Shaping a minibinder against a plant CRM domain

This site poses a problem of mixed chemistry. Aromatic side chains and a methionine lie along a helix with glutamates at one end and lysines at the other, so a binder faces a greasy patch flanked by opposite charges. The target is the CRM domain of the uncharacterized chloroplast protein At3g25440 from Arabidopsis thaliana.

Target sequence: EILTPEEHFYYLKMGLKCKNYVPVGRRGIYQGVILNMHLHWKKHQTLQVVIKTFTPDEVKEIAVELARLTGGIVLDVHEGNTIIMYRGKNYVQPPTEI

Starting design, a helical minibinder of 67 residues: SRRESRIRFLRFIARRNPRARRAIQRLIERVKRGEITGDEAIDALFDIGEDYGVDFSDAISDYRDEQ

Computed backbone of the complex, before any changes:
């Protein structure tokens, strides 16, 4: 999914101001992070993924992997440790536990 | 130009959202007069949406589909 520049700016503003977030600890994205992201995306178009225990380069790699795993769009990596993500225009909740 | 692109976007959103239309039109006029940049105007668009209880996502999707 490719955003227009106007869309990118608009949703980035929304994501930077949103209060919903998912923390990522030293174990990375494997312990329920993906599920938690989809839970937020049930009611919100954006979220912040907060990653304080990894280097900026590792955070960029995590951002690419989260986009692949969720189908979400990375809008920015804010201050090197916070991934601003948008669920996408045609977002559909994945099936739970199947 | 970037300013013209931002004005075109804002006009499209205003057309599709009668409740916020006047506020967006005032915003467009400020951009035309050079009082704010196009990017500051998109920032203000988000705030207008919060103030008026309007979710612009449908109009934004329609704009993308026409590009």
């Amino acid at each position: 999914e490719i955003l227009t520049p106007e869309e990118h700016f608009y949703y980035l503003k929304m994501g930077l101001k949103c209060k919903n977030y998912v923390p990522v600890g030293r174990r990375g994205i494997y312990q329920g992070v993906i599920l938690n992201m989809h839970l937020h995306w049930k009611k919100h178009q954006t979220l912040q993924v907060v990653i304080k225990t990894f280097t900026p380069d590792e955070v960029k790699e995590i951002a690419v992997e989260l986009a692949r795993l969720t189908g979400g769009i990375v809008l920015d990596v804010h201050e090197g440790n916070t991934i601003i993500m948008y669920r996408g225009k045609n977002y559909v909740q994945p099936p739970t536990e199947i | 130009s970037r300013r013209e692109s931002r004005i075109r976007f804002l006009r499209f959103i205003a057309r599709r959202n009668p409740r916020a239309r006047r506020a967006i039109q005032r915003l467009i006029e400020r951009v035309k007069r050079g009082e704010i940049t196009g990017d500051e105007a998109i920032d203000a668009l988000f705030d207008i949406g919060e103030d008026y209880g309007v979710d612009f996502s449908d109009a934004i999707s329609d704009y993308r589909d026409e590009q």

All structures and binding outcomes here were computed, and none was measured.

The first candidate carried R6F/F9Y/D43W/D55T. Binder R6 and F9 had lain against target E6, the arginine forming a salt bridge, while binder D43 paired with target K13 and binder D55 grazed target Q45. Predicted affinity after these changes was sharply reduced. No reliable binding pose emerged. Trading two salt bridges for bulky rings may have been responsible, but no single change could be blamed.

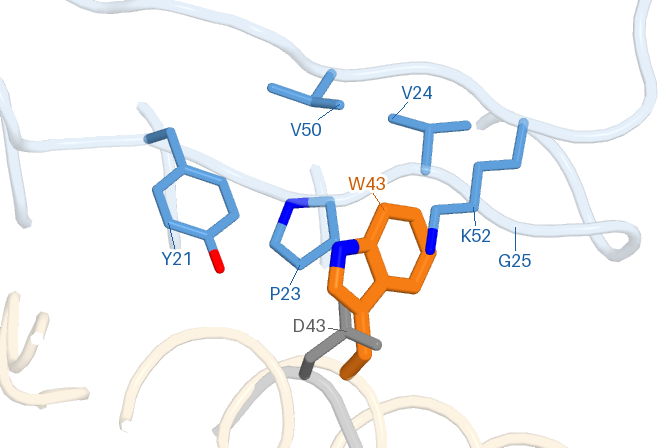
Binder D43W with target Y21, P23, V24, G25, V50 and K52, showing the old side chain in gray, the new in orange and the target in blue. Here and below, any dashes link polar atoms that lie close in one sampled model; the text follows the consensus of the predictions, so the two can differ.

Next came K32E/E50K/F56I/A59S. Binder E50 had paired with target K17, binder F56 had rested on target Y10, and the other two residues made no steady contact. Introduced into the starting design, the set was a setback for predicted binding. Binder K50 found no partner, I56 hardly reached the tyrosine, and F46 lost its contacts with target K13 and K17. The charge reversal and the lost ring plausibly outweighed new salt bridges elsewhere.

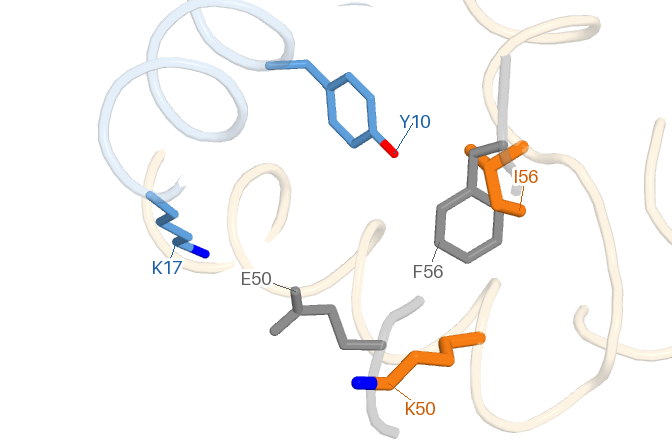
Binder F56I and E50K with target Y10 and K17.

Y63R changed a tyrosine in the binder's fourth helix that only brushed target E6. Modelled engagement fell relative to the starting design. An arginine might seem suited to a nearby glutamate, but the pose became uncertain, and the tyrosine's slight contact did not explain the loss.

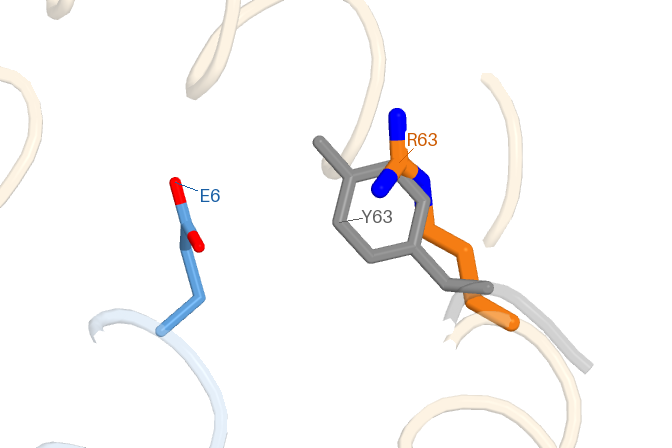
Binder Y63R with target E6.

In R6E/D39P/Y63N/R64Y, binder R6 and Y63 had met target E6, binder D39 had touched target F9, and binder R64 had formed salt bridges with target E1 and E7. Expected affinity after these changes was far lower. The complex had no dependable pose. Likely liabilities included an acid facing an acid, lost salt bridges and a proline in the third helix, though their effects were not separated.

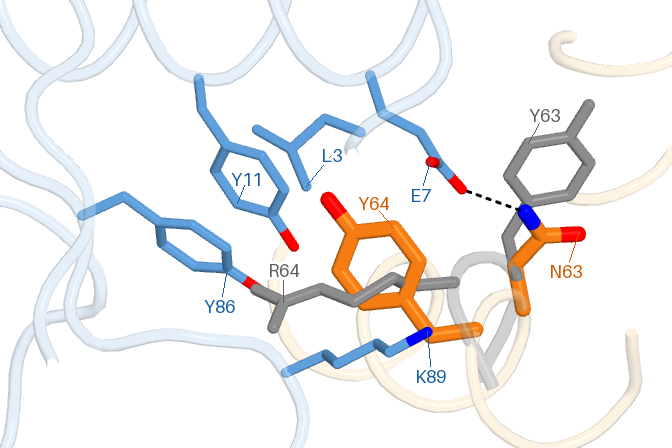
Binder R64Y and Y63N with target L3, E7, Y11, Y86 and K89.

S61D replaced a fourth-helix serine lying against target K89. In this binder it was a neutral change for predicted binding and was not kept. The aspartate made a backbone hydrogen bond with that lysine but also sat near the negative charge of target E7, so gain and penalty may have cancelled.

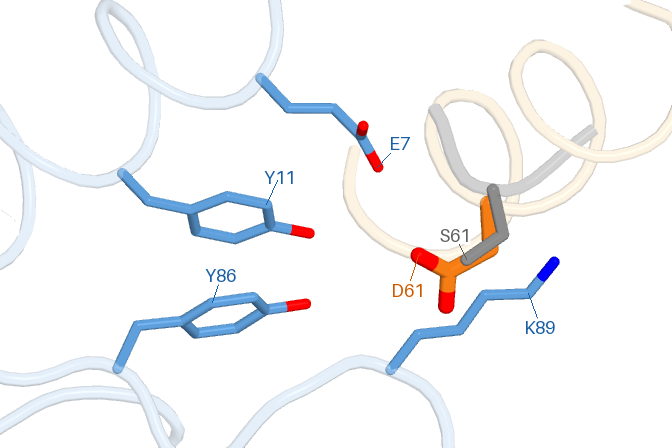
Binder S61D with target E7, Y11, Y86 and K89.

D39L/I42H/R64Y/D65W altered two helices. On the third, binder D39 had touched target F9, and binder I42 had nestled among target E6, F9 and Y10. On the fourth, binder R64 had paired with target E1 and E7, and binder D65 with target K89. Computed engagement dropped far below that of the start, still the best design so far. The binder could not be placed with confidence, perhaps because a polar ring entered a hydrophobic contact just as several salt bridges were removed.

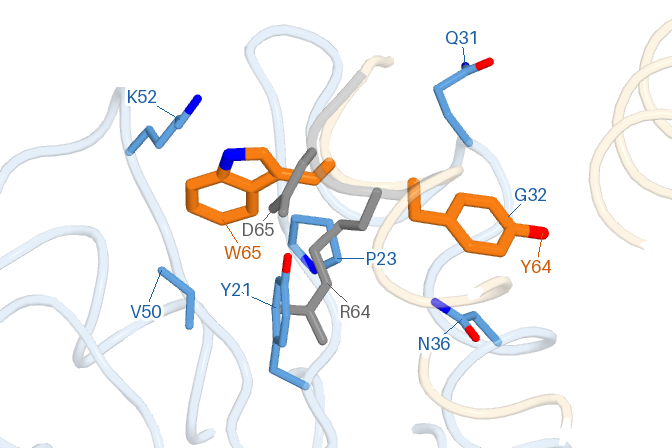
Binder R64Y and D65W with target Y21, P23, Q31, G32, N36, V50 and K52.

D43E lengthened a third-helix acid that had formed a salt bridge with target K13. Predicted affinity after this change improved, and it was carried forward. The glutamate still lay against the lysine, though without the salt bridge, and hydrogen bonds appeared from binder F56 to target Y10 and from binder S61 to target K89. The extra methylene may have let the whole binder settle a little differently.

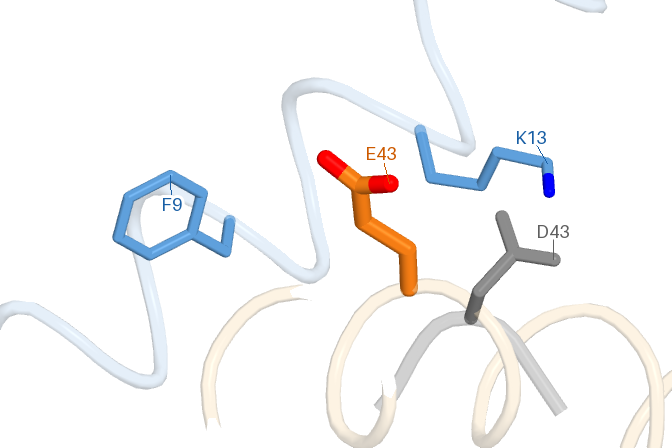
Binder D43E with target F9 and K13.

On that background, I42A trimmed the isoleucine seated among target E6, F9 and Y10. It was a major setback for modelled binding. No trustworthy pose remained. Since alanine suits a helix well, the likeliest cause was the loss of hydrophobic bulk against the two target rings.

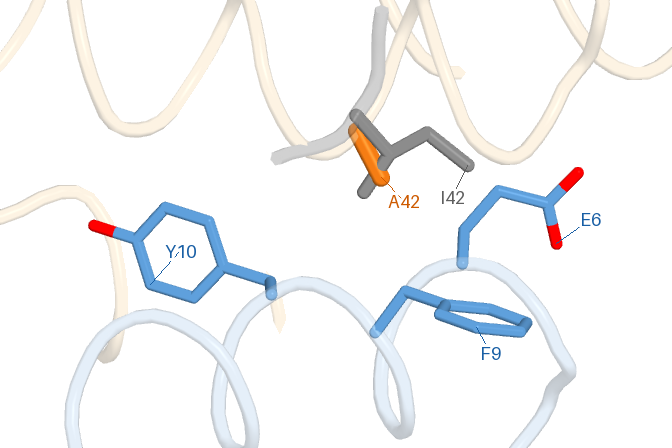
Binder I42A with target E6, F9 and Y10.

R64H replaced the arginine that bridged to target E1 and E7, touched target T4 and hydrogen bonded to the backbone of target I2. Predicted engagement was comparable to the best design so far, and arginine stayed. Histidine kept contact with target T4 and E7 without either salt bridge, suggesting that those ion pairs added little net benefit, as is common where water competes for charges.

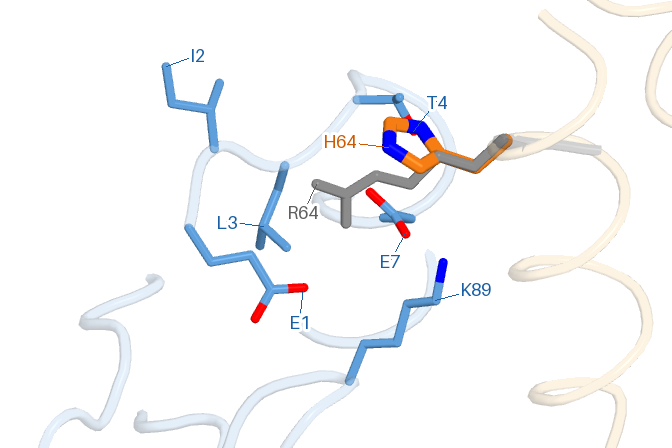
Binder R64H with target E1, I2, L3, T4, E7 and K89.

D39F put a ring where the binder's aspartate had rested on target F9. Computed affinity after the change was reduced. The phenylalanine touched the same residue, but binder L45 left target Y10, and salt bridges to target E6 and K17 were lost. The larger group may have shifted the binder at a cost that new fourth-helix contacts did not repay.

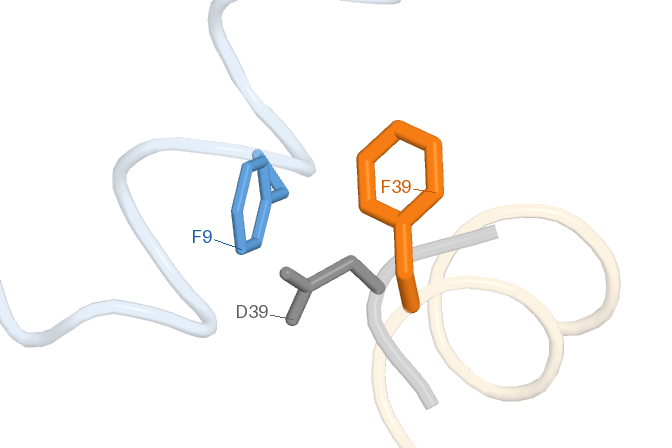
Binder D39F with target F9.

F46L shrank a third-helix residue spanning target Y10, K13, M14 and K17. Introduced into this binder, it improved predicted binding and joined D43E in the best design so far. Leucine kept all those partners except the last, while binder F56 lost its hold on target Y10. An aliphatic group can suit methionine and a lysine stem, but the contacts did not explain the gain.

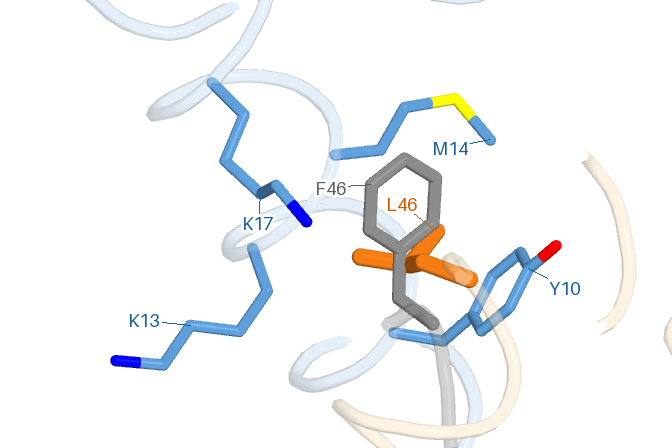
Binder F46L with target Y10, K13, M14 and K17.

I60V shortened a fourth-helix side chain lying on target E7 and Y10. Modelled engagement was about level with the best design so far, so isoleucine remained. Valine kept both partners and added target Y11, and binder S57 drew closer to target Y11 and Q45. A smaller residue may have allowed a closer approach, without clear benefit here.

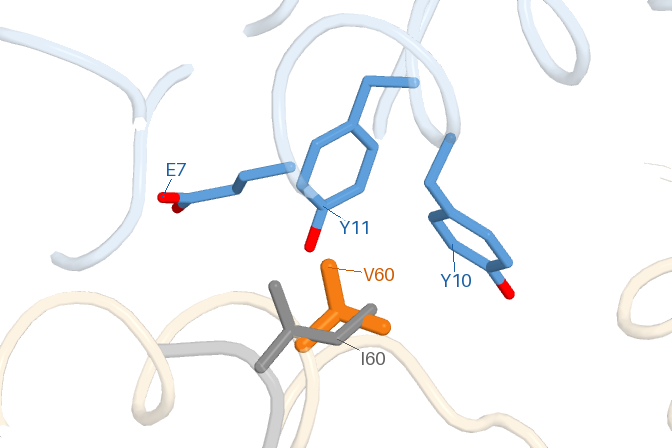
Binder I60V with target E7, Y10 and Y11.

Another candidate combined F9I/D47K/S57Q/I60W. Binder F9 had touched target E6, binder D47 had paired with target K17, binder S57 had skimmed target Y11 and Q45, and binder I60 had covered target E7 and Y10. Expected affinity was essentially unchanged, and the set was not kept. Binder Q57 hydrogen bonded to target Q45, Y86 and the G88 backbone, and the tryptophan also reached target E6, but the new lysine had no steady partner. Gains on the fourth helix may have offset losses elsewhere.

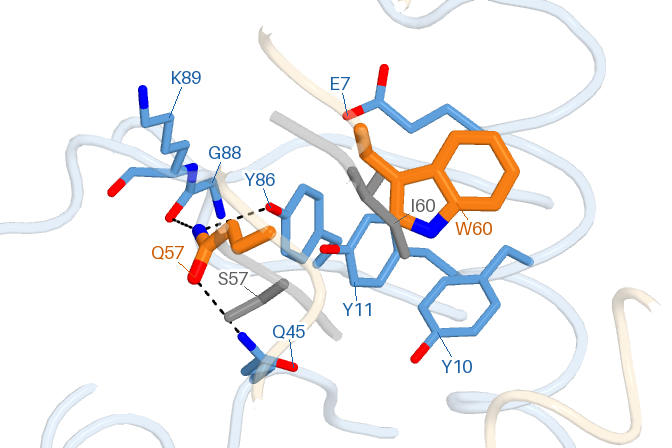
Binder I60W and S57Q with target E7, Y10, Y11, Q45, Y86, G88 and K89.

In R3K/L46F/S57D/D58S, binder L46 had contacted target Y10, K13 and M14, binder S57 had lightly met target Y11 and Q45, and the other two had no steady contact. Together the changes were neutral for predicted binding and were set aside. The restored ring reached target K17 again, and binder D57 hydrogen bonded to both of the serine's neighbours. Against that, binder D47 lost its salt bridge and binder R64 came near target K89, a like charge, possibly evening the balance.

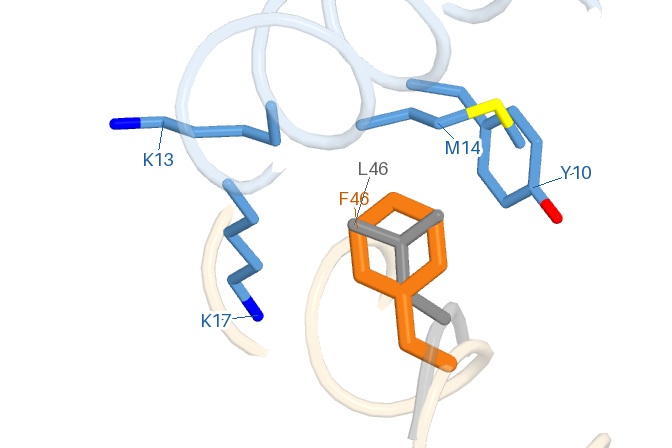
Binder L46F with target Y10, K13, M14 and K17.

L46F/D51K/S57T/I60V changed that same leucine and serine, along with the isoleucine on target E7 and Y10 and binder D51, which had no steady contact. Computed engagement improved on the best design so far, and all four changes were kept. Binder F46 reached target K17, binder T57 lay against target Q45, and binder V60 added target Y11, while the new lysine stayed clear. Binder S61 gained hydrogen bonds to target Y11 and K89, and binder D62 paired with the latter. Better seating of the fourth helix seemed a plausible reason, but I60V alone had been neutral and leucine had earlier beaten phenylalanine, so the credit belonged to the combination.

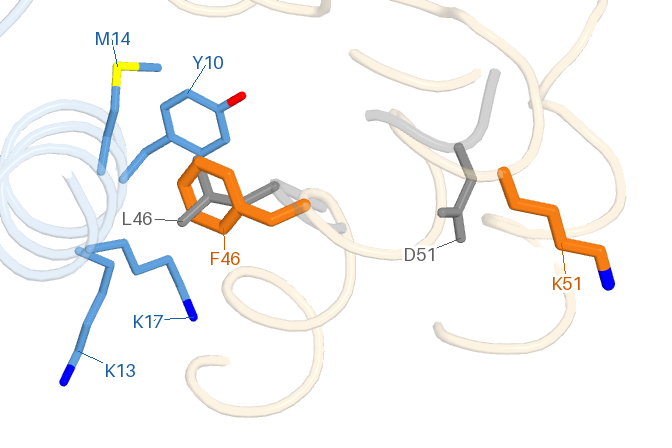
Binder L46F and D51K with target Y10, K13, M14 and K17.

That candidate was the best overall, with a confidently modelled interface and far better predicted binding than the start, from which it differed by D43E/D51K/S57T/I60V.

Final sequence: SRRESRIRFLRFIARRNPRARRAIQRLIERVKRGEITGDEAIEALFDIGEKYGVDFTDAVSDYRDEQ

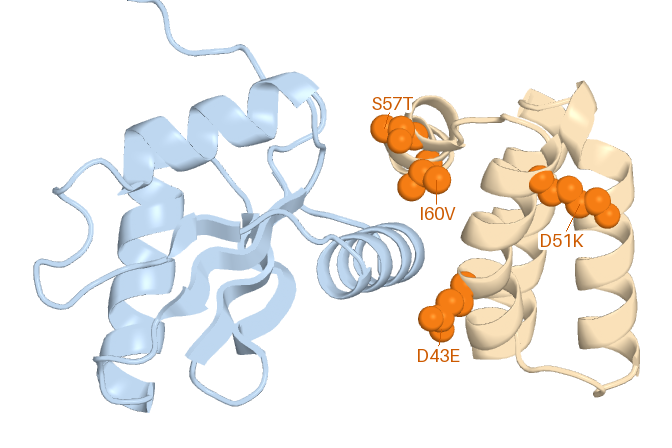
The whole final complex, with the target in pale blue, the binder in pale orange and the side chains that differ from the start as orange spheres.

The predictions favor a hydrophobic face on the binder's third helix, covering target F9, Y10 and M14. Binder position 42 showed the clearest need, for the bulk of isoleucine, accompanied by L45 and either leucine or phenylalanine at 46, depending on context. At the rim of that face they favor glutamate over aspartate at 43, and aspartate over phenylalanine at 39.

On the binder's fourth helix they favor T57 and V60 in combination with the other final changes, polar partners for target K89 at binder positions 61, 62 and 65, and tyrosine over arginine at 63. Position 64 accepts arginine or histidine. They argue against hollowing out position 42 or replacing several charged contacts at once with aromatic residues, and they warn that added contacts alone need not mean tighter predicted binding.